Designing an antibody against DNA polymerase III subunit chi

The target is chi, a subunit of the bacterial enzyme that copies the chromosome. The site spans a helix bearing acidic and aromatic side chains, a short strand and neighbouring loops.

Target sequence: MSDITFYVLPTASQHERYVFTCKLIEKAYRTGVFCYVLTDDNAQSQRIDDLLWTFRAGSFIPHQIYVGEAPAIPQVLIGTLPPPKDWQNTVLNLSSNCTTANRVLEILDNSEATKATGRQRYRQYKDAGHELTTHKM

Starting antibody Fv: VH: QVQLQQSGPELVKPGASVKISCKASGYTFTKGLMNWVKQRPGQGLEWIGRIIMKPGVTNYSEKFKGKATLTADKSSSTAYMHLSSLTSVDSAVYFCARPAYDQTPTDPFSYWGQGTSVTVSS VL: DILLTQSPAILSVSPGERVSLSCRASQSLLLYLHWYQQRTNGSPRPLIKYASQLHSGIPSRFSGSGSGTDFTLNINSVESEDIADYFCQQGRYGPLTFGAGTKLELK

Here is the predicted structure of the unmutated complex.
């Protein structure tokens, strides 16, 4: 059973959705938590990776793209693969698929495509018996 | 073999400007990350700032805002640092430096240029 | 800005001695601290990354330990080629900062 939190943003901007994602990553990092960011494809992964380098002046959040070998040091991971063992505590889900972790953070913008797949995942999580919370931002 | 080749020594008068180059060879840029570091004689190292060529973002140490300007030419794999309004405290050796990969901001600087000596004398 | 305090400032040694160089941070760095060697008229050379990982090409007589705010560079048996300045650098927070260094010299 996962703790699933949906963040529903008022914007349809993909960029603003990804900036919000980076802010959540930073908040978790400041408490000692290294998130896994689950994406649909390499292009989405690269966009998050690039944004983490630049979204805040002087950002030095350790992060890299995950391609199947977990790094020796703690850092944020971004990828299309399932999170490795030590990254299953907090997963930020930008993908169109459901996932499992101790905490799953679902980040939705207001675009119709994102909302439609998000509603499908919400129902799947609920039907699987997960605990759901929604924050309309 | 990865190499960072810097431009040669500069002897300049107070108030002048200088532009130092750092040409990278032996690897393919991904983001084009380059850091710059100052070392005064008999003193430690000071981080000046970095440039990320894709998308052309710079970050500066507060001490060097208005003093240093970082630019790059991706087609020639060359990073530049412009130092303005030079005074005697700007006399130093300046290094370009980068991590082995453009993967993680916390990585050490694996590659260093040979250094460019700047001497400001009246 | 993160202050890194290195001690001692100067350390005089004979070949074969074991030495330890300290770096203390003003805030926790977790493990995001690196060590560099700089010989006279040379560029810095990475020795230890992430507190304890030996950088490629560095002899095994070098080692590092620590986490948080207290870090140590060890040279198990000093060789004459190890006469240099040694700097720690934190990679956790912008602006990146260096310690003032420890000069290792022969007795």
């Amino acid at each position: 059973m996962s703790d699933i939190t949906f963040y529903v943003l008022p914007t349809a901007s993909q960029h603003e959705r990804y900036v919000f994602t980076c802010k959540l990553i930073e908040k978790a990092y400041r408490t000692g938590v290294f998130c896994y960011v689950l994406t649909d494809d390499n292009a989405q992964s690269q966009r998050i990776d690039d944004l983490l380098w630049t979204f805040r002046a002087g950002s030095f959040i350790p992060h890299q793209i995950y391609v199947g070998e977990a790094p020796a040091i703690p850092q944020v991971l971004i990828g299309t693969l399932p999170p490795p063992k030590d990254w299953q505590n907090t997963v930020l889900n930008l993908s169109s698929n459901c996932t499992t972790a101790n905490r799953v953070l679902e980040i939705l913008d207001n675009s119709e495509a994102t909302k439609a797949t998000g509603r499908q995942r919400y129902r799947q999580y609920k039907d699987a018996g997960h605990e759901l919370t929604t924050h309309k931002m | 073999q990865v190499q960072l080749q810097q431009s040669g020594p500069e002897l300049v008068k107070p108030g002048a400007s200088v532009k130092i180059s750092c040409k990278a060879s032996g690897y393919t840029f991904t983001k084009g990350l380059m850091n710059w570091v100052k070392q005064r004689p008999g003193q430690g190292l000071e981080w000046i700032g970095r440039i990320i060529m894709k998308p052309g973002v710079t970050n500066y140490s507060e001490k060097f805002k208005g003093k240093a300007t970082l630019t790059a030419d991706k087609s020639s794999s060359t990073a530049y640092m412009h130092l303005s309004s030079l005074t005697s405290v700007d006399s130093a050796v300046y290094f370009c430096a980068r991590p082995a990969y453009d993967q993680t901001p916390t990585d050490p600087f694996s590659y260093w240029g040979q250094g460019t000596s700047v001497t400001v004398s009246s | 800005d993160i202050l890194l305090t290195q001690s001692p400032a100067i350390l005089s040694v004979s070949p074969g001695e074991r030495v330890s160089l300290s770096c203390r941070a003003s805030q926790s760095l977790l493990l995001y601290l690196h060590w560099y060697q700089q010989r006279t008229n040379g560029s810095p050379r990475p020795l230890i990354k992430y507190a304890s990982q030996l950088h490629s090409g560095i002899p095994s007589r070098f080692s590092g330990s620590g986490s948080g705010t207290d870090f140590t560079l060890n040279i198990n048996s000093v060789e004459s080629e190890d006469i240099a300045d040694y700097f720690c650098q934190q990679g956790r927070y912008g602006p990146l900062t260096f310690g003032a260094g420890t000069k290792l010299e022969l007795k």

H: and L: mark the antibody's heavy and light chains, each numbered sequentially; unprefixed residues belong to the target. All structures and outcomes here are computed predictions about the interface, not measurements. Each round makes replacements in the baseline, the best design so far.

Round 1. In the light chain's CDR loops, L:Leu31 rests against Ile73 and Pro74, L:Tyr50 meets Ile73, and L:Gln53 grazes Ala72 and Ile73. Would L:L31I, L:Y50N and L:Q53H make the binder better? Probably not; it looks worse, so the baseline stays. L:Ile31 keeps only Ile73, L:Asn50 hardly reaches it, and L:His53 has no steady contact. H:Thr104 also loses its hydrogen bond to Gln75. Thinner cover over this nonpolar loop may explain the decline.

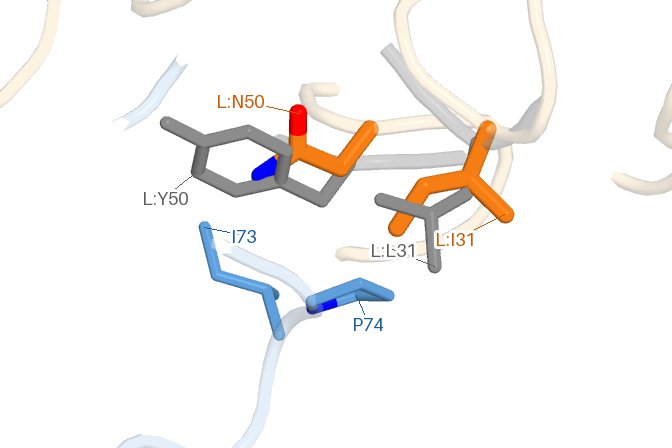
L:L31I and L:Y50N beside Ile73 and Pro74, with old side chains gray, new ones orange and target residues blue. Here and below, any dashes link polar atoms that lie close in one sampled model; the text follows the consensus of the predictions, so the two can differ.

Round 2. L:Tyr32, in CDR-L1, lies against Pro62 and hydrogen-bonds to the Pro74 backbone. How does L:Y32F affect the predicted favourability of binding? It is about the same, and the baseline stays. Phenylalanine gives up the hydrogen bond but keeps Pro62 and adds Phe34, so extra nonpolar contact may offset the missing hydroxyl.

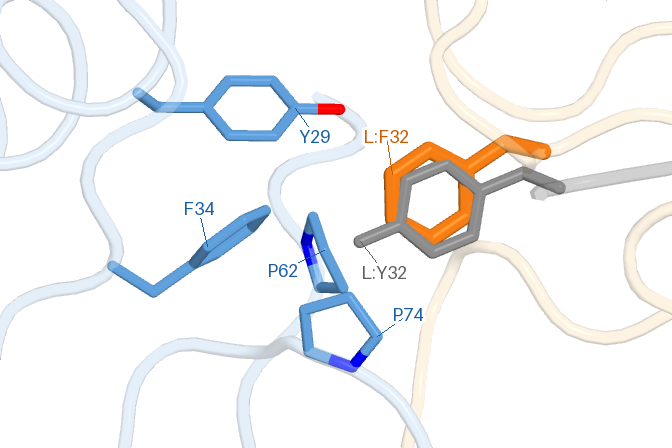
L:Y32F with Tyr29, Phe34, Pro62 and Pro74.

Round 3. In CDR-H3, H:Pro99 has no steady contact, while H:Thr104 touches Pro62 and hydrogen-bonds to Gln75 and the His63 backbone. True or false: with H:P99L and H:T104S, the design is predicted to bind less well than the baseline. False; it is predicted to bind better, and both replacements carry forward. H:Leu99 reaches Trp53, while H:Ser104 retains only the Gln75 bond and L:Leu31 loses Pro74. Burying more of the tryptophan ring plausibly helps, though this round cannot separate the replacements.

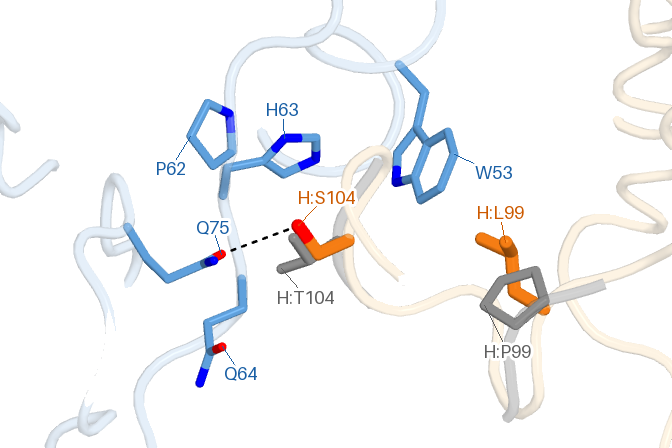
H:T104S and H:P99L with Trp53, Pro62, His63, Gln64 and Gln75.

Round 4. H:Ser104 hydrogen-bonds to Gln75, and L:Leu96 in CDR-L3 sits against Phe60. Would H:S104G and L:L96T improve the binder? Probably not; it looks far worse and is set aside. The model cannot place the antibody reliably. Losing the serine hydroxyl, or putting a smaller, more polar residue beside Phe60, could be responsible.

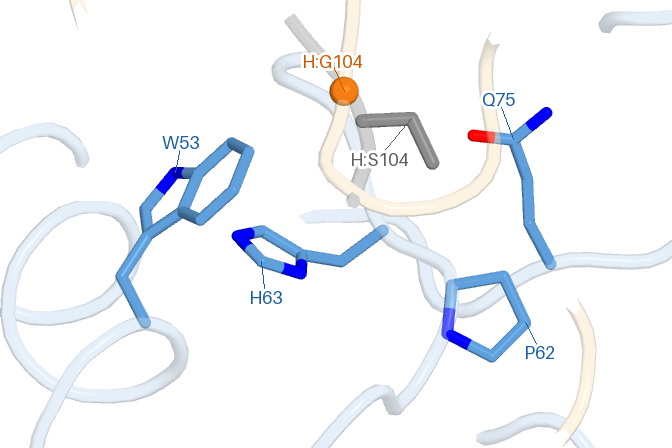
H:S104G with Trp53, Pro62, His63 and Gln75.

Round 5. H:Ser104 still bonds to Gln75, L:Tyr50 covers Ile73, and L:Tyr93 brushes Phe60. What do H:S104V, L:Y50Q and L:Y93D do to the predicted favourability of binding? It falls steeply, and the baseline stays. No dependable arrangement of the complex emerges. Valine cannot make the serine's hydrogen bond, and aromatic rings near nonpolar residues become polar groups; any of these changes might matter.

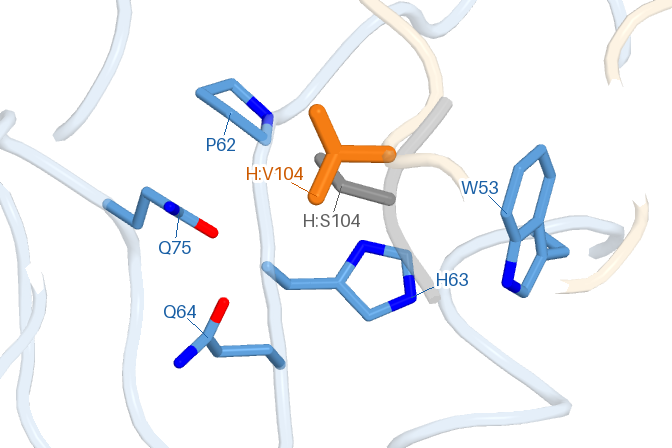
H:S104V with Trp53, Pro62, His63, Gln64 and Gln75.

Round 6. H:Pro105, in CDR-H3, nestles among Trp53, Phe60 and His63. True or false: H:P105L weakens predicted binding. True, by a wide margin, so proline stays. The antibody's position becomes uncertain. Leucine is also nonpolar, which suggests that this spot needs proline's compact ring or its restraint on the backbone.

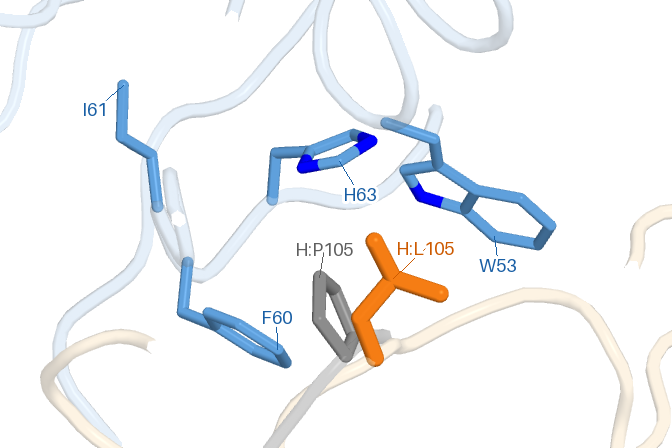
H:P105L with Trp53, Phe60, Ile61 and His63.

Round 7. H:Lys31, in CDR-H1, forms salt bridges with Asp49 and Asp50 and leans on Trp53. H:Asn59 skims Ala57, Gly58 and Phe60, and L:Gln53 skims Ile73. Would H:K31F, H:N59S and L:Q53G make a better binder? Probably not; it looks worse and is dropped. H:Phe31 touches Asp50 and Trp53 but cannot pair with their neighbourhood's negative charges, and L:Gly53 makes no steady contact. H:Ser59 gains a hydrogen bond to the Ala57 backbone and H:Ile52 reaches Thr54, apparently too little to repay the lost salt bridges.

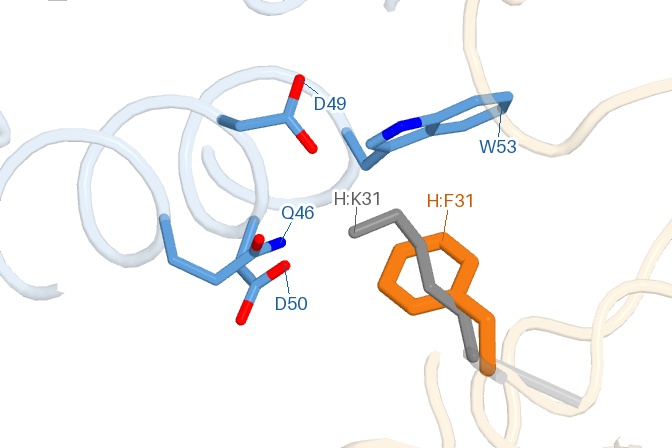
H:K31F with Gln46, Asp49, Asp50 and Trp53.

Round 8. H:Ala100, in CDR-H3, makes no steady contact with the target. How does H:A100G affect the predicted favourability of binding? It drops sharply, so alanine stays. Glycine just grazes Trp53. H:Ile52 gains Thr54 and H:Asn59 gains Ala57, but H:Lys31 loses its salt bridge to Asp49. Glycine's flexibility may loosen the loop and shift the fit beyond its own position.

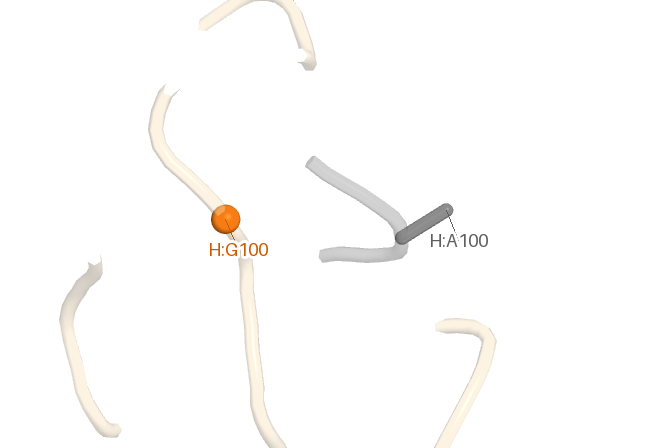
H:A100G, with the old binder laid onto the new pose and no target residue close enough to draw.

Round 9. H:Asp102 in CDR-H3 has no steady contact, L:Gln53 brushes Ile73, and L:Leu96 rests on Phe60. True or false: H:D102E, L:Q53Y and L:L96D reduce predicted binding. True, greatly, and none is kept. The model finds no trustworthy placement. A charge against Phe60 is the likeliest culprit, since burying a carboxylate is costly, but the other replacements may contribute.

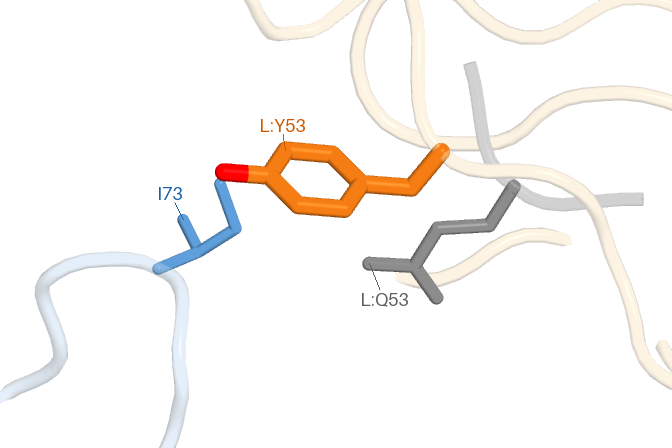
L:Q53Y beside Ile73.

Round 10. L:Gly94, in CDR-L3, lies at the fringe of Gly58 and Phe60. Would L:G94L make the binder better? Probably, yes, and it joins the baseline. Leucine settles against Phe60, while the framework residue H:Trp47 loses that contact. H:Thr106 also gains a hydrogen bond to Gln75. The added nonpolar side chain probably covers the phenyl ring more snugly.

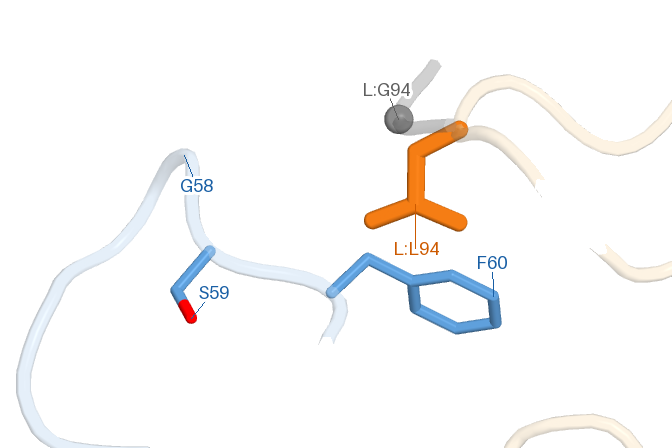
L:G94L with Gly58, Ser59 and Phe60.

Round 11. In this baseline, H:Ser104 hydrogen-bonds to both Gln75 and the His63 backbone. What does H:S104T, which restores the starting residue, do to the predicted favourability of binding? It goes far down, so serine stays. Threonine keeps the His63 bond, but both it and H:Thr106 lose Gln75, although H:Arg50 gains a bond to the Ser59 backbone. Threonine did reach Gln75 in the starting design, so its extra methyl may be awkward specifically in the remodelled interface.

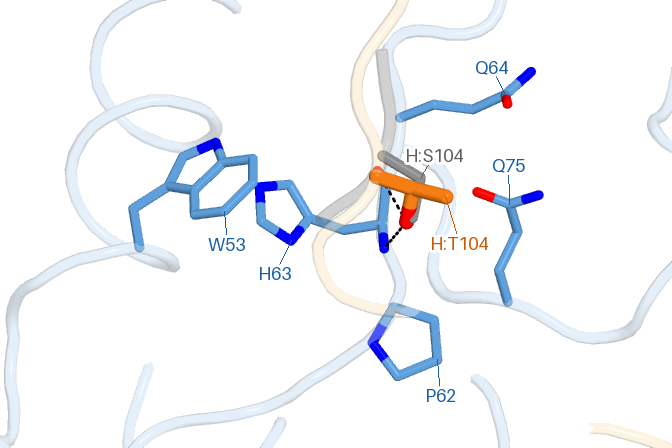
H:S104T with Trp53, Pro62, His63, Gln64 and Gln75.

Round 12. H:Pro55, in CDR-H2, rests on Thr54. In CDR-L3, L:Arg92 now only grazes Tyr29 and Phe60, and L:Tyr93 grazes Phe60. True or false: H:P55A, L:R92A and L:Y93Q weaken predicted binding. False; it improves, and all three enter the baseline. Each new residue touches the target only lightly, while L:Leu30 gains contact with Phe34. Trimming bulky peripheral groups may let the light chain settle, but the contacts do not clearly explain the gain.

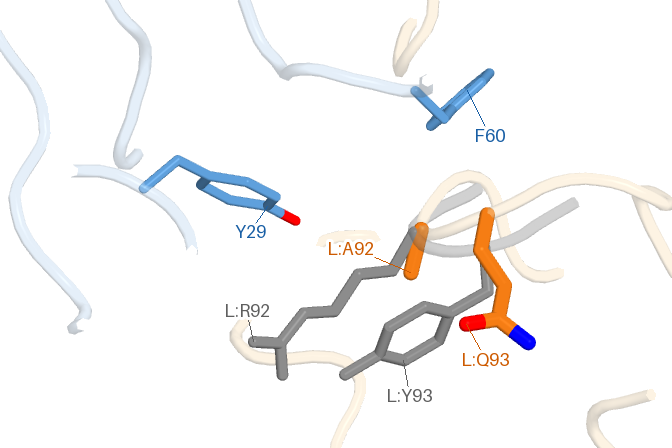
L:R92A and L:Y93Q with Tyr29 and Phe60.

Round 13. H:Gln103 in CDR-H3 lies against Gln64, and L:Leu30 in CDR-L1 against Phe34. Would H:Q103D and L:L30W improve the binder? Probably not; it looks far worse, and the baseline stays. The shorter, charged H:Asp103 only skims Trp53, His63 and Gln64, while L:Trp30 meets Pro74 instead of Phe34. Either lost contact could account for the decline.

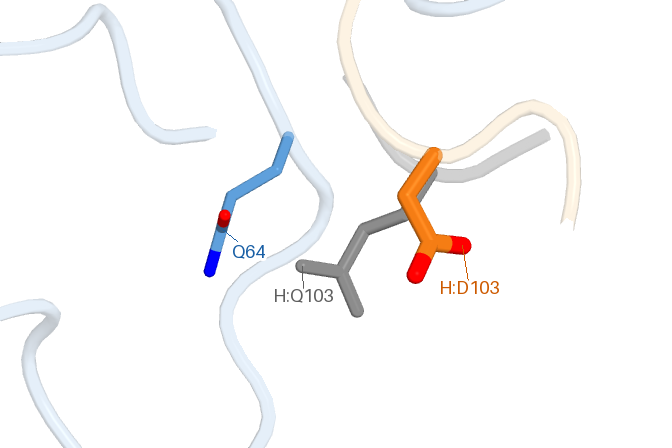
H:Q103D beside Gln64.

Round 14. H:Pro105 still sits among Trp53, Phe60 and His63. How does H:P105D affect the predicted favourability of binding? It falls heavily, so proline stays. As with leucine, the complex cannot be modelled with confidence. Aspartate adds a charge among aromatic rings, but the shared result points to the loss of proline's shape and rigidity.

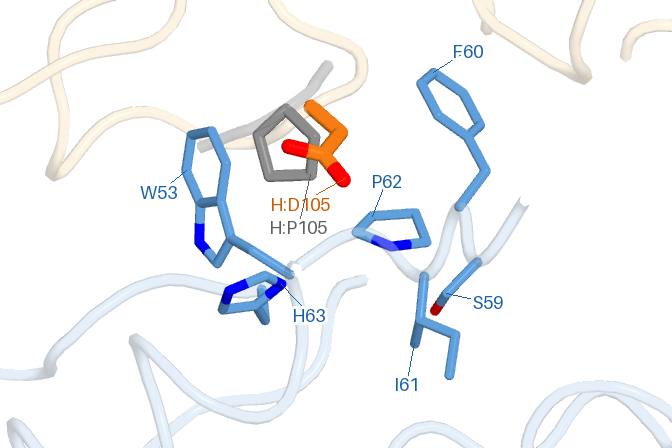
H:P105D with Trp53, Ser59, Phe60, Ile61, Pro62 and His63.

Round 15. H:Lys31 pairs with Asp49 and Asp50 and lies along Asp50 and Trp53. H:Thr106 touches Pro62 and hydrogen-bonds to Gln75, while L:Gly91 brushes Phe60. True or false: H:K31R, H:T106A and L:G91A lower predicted binding. True, by a large amount, and none is kept. H:Arg31 preserves the salt bridges and Trp53 contact, though it fits less closely against Asp50. L:Ala91 still just brushes Phe60. H:Ala106 keeps Pro62 but cannot bond to Gln75, a plausible cause that this round does not isolate.

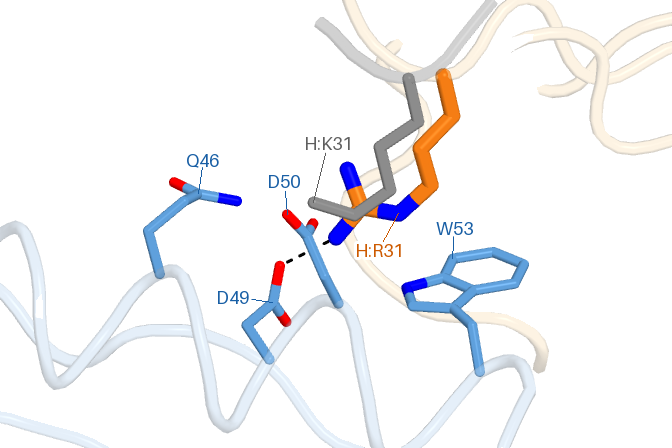
H:K31R with Gln46, Asp49, Asp50 and Trp53.

The best design is the baseline from round 12, carrying H:P55A, H:P99L, H:T104S, L:R92A, L:Y93Q and L:G94L. It is predicted to bind far better than the start, with a confidently modelled interface.

Final sequence: VH: QVQLQQSGPELVKPGASVKISCKASGYTFTKGLMNWVKQRPGQGLEWIGRIIMKAGVTNYSEKFKGKATLTADKSSSTAYMHLSSLTSVDSAVYFCARLAYDQSPTDPFSYWGQGTSVTVSS VL: DILLTQSPAILSVSPGERVSLSCRASQSLLLYLHWYQQRTNGSPRPLIKYASQLHSGIPSRFSGSGSGTDFTLNINSVESEDIADYFCQQGAQLPLTFGAGTKLELK

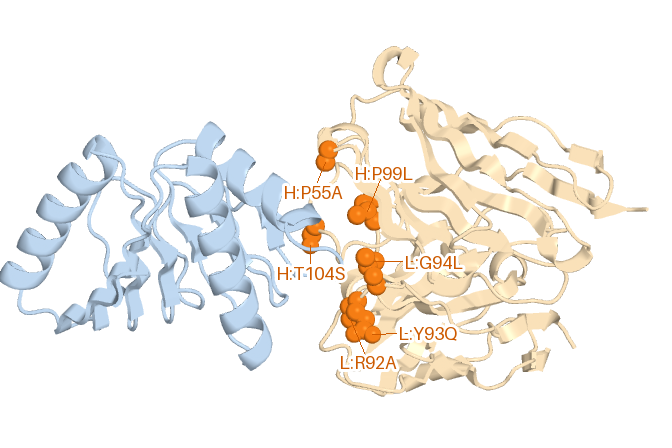
The whole final complex, with the target pale blue, the binder pale orange and side chains that differ from the start as orange spheres.

The predictions favour close nonpolar cover for the target's aromatic rings. H:Leu33, H:Arg50, H:Ile52 and H:Leu99 surround Trp53, L:Leu94 and L:Leu96 cover Phe60, and H:Pro105 touches both. Nearby, they favour leucine at L:30 for Phe34, L:Leu31 and L:Tyr50 for Ile73, and an aromatic ring at L:32 for Pro62.

On the polar side, they favour a positive residue at H:31 facing Asp49 and Asp50, glutamine at H:103 beside Gln64, and small hydroxyl side chains toward Gln75: serine at H:104 and threonine at H:106.

The clearest changes to avoid, each tested alone, are leucine or aspartate at H:105, glycine at H:100 and a return to threonine at H:104. Combined replacements also argue, less firmly, against polar residues at L:96 or L:50 and against giving up the salt bridges or the hydrogen bonds to Gln75.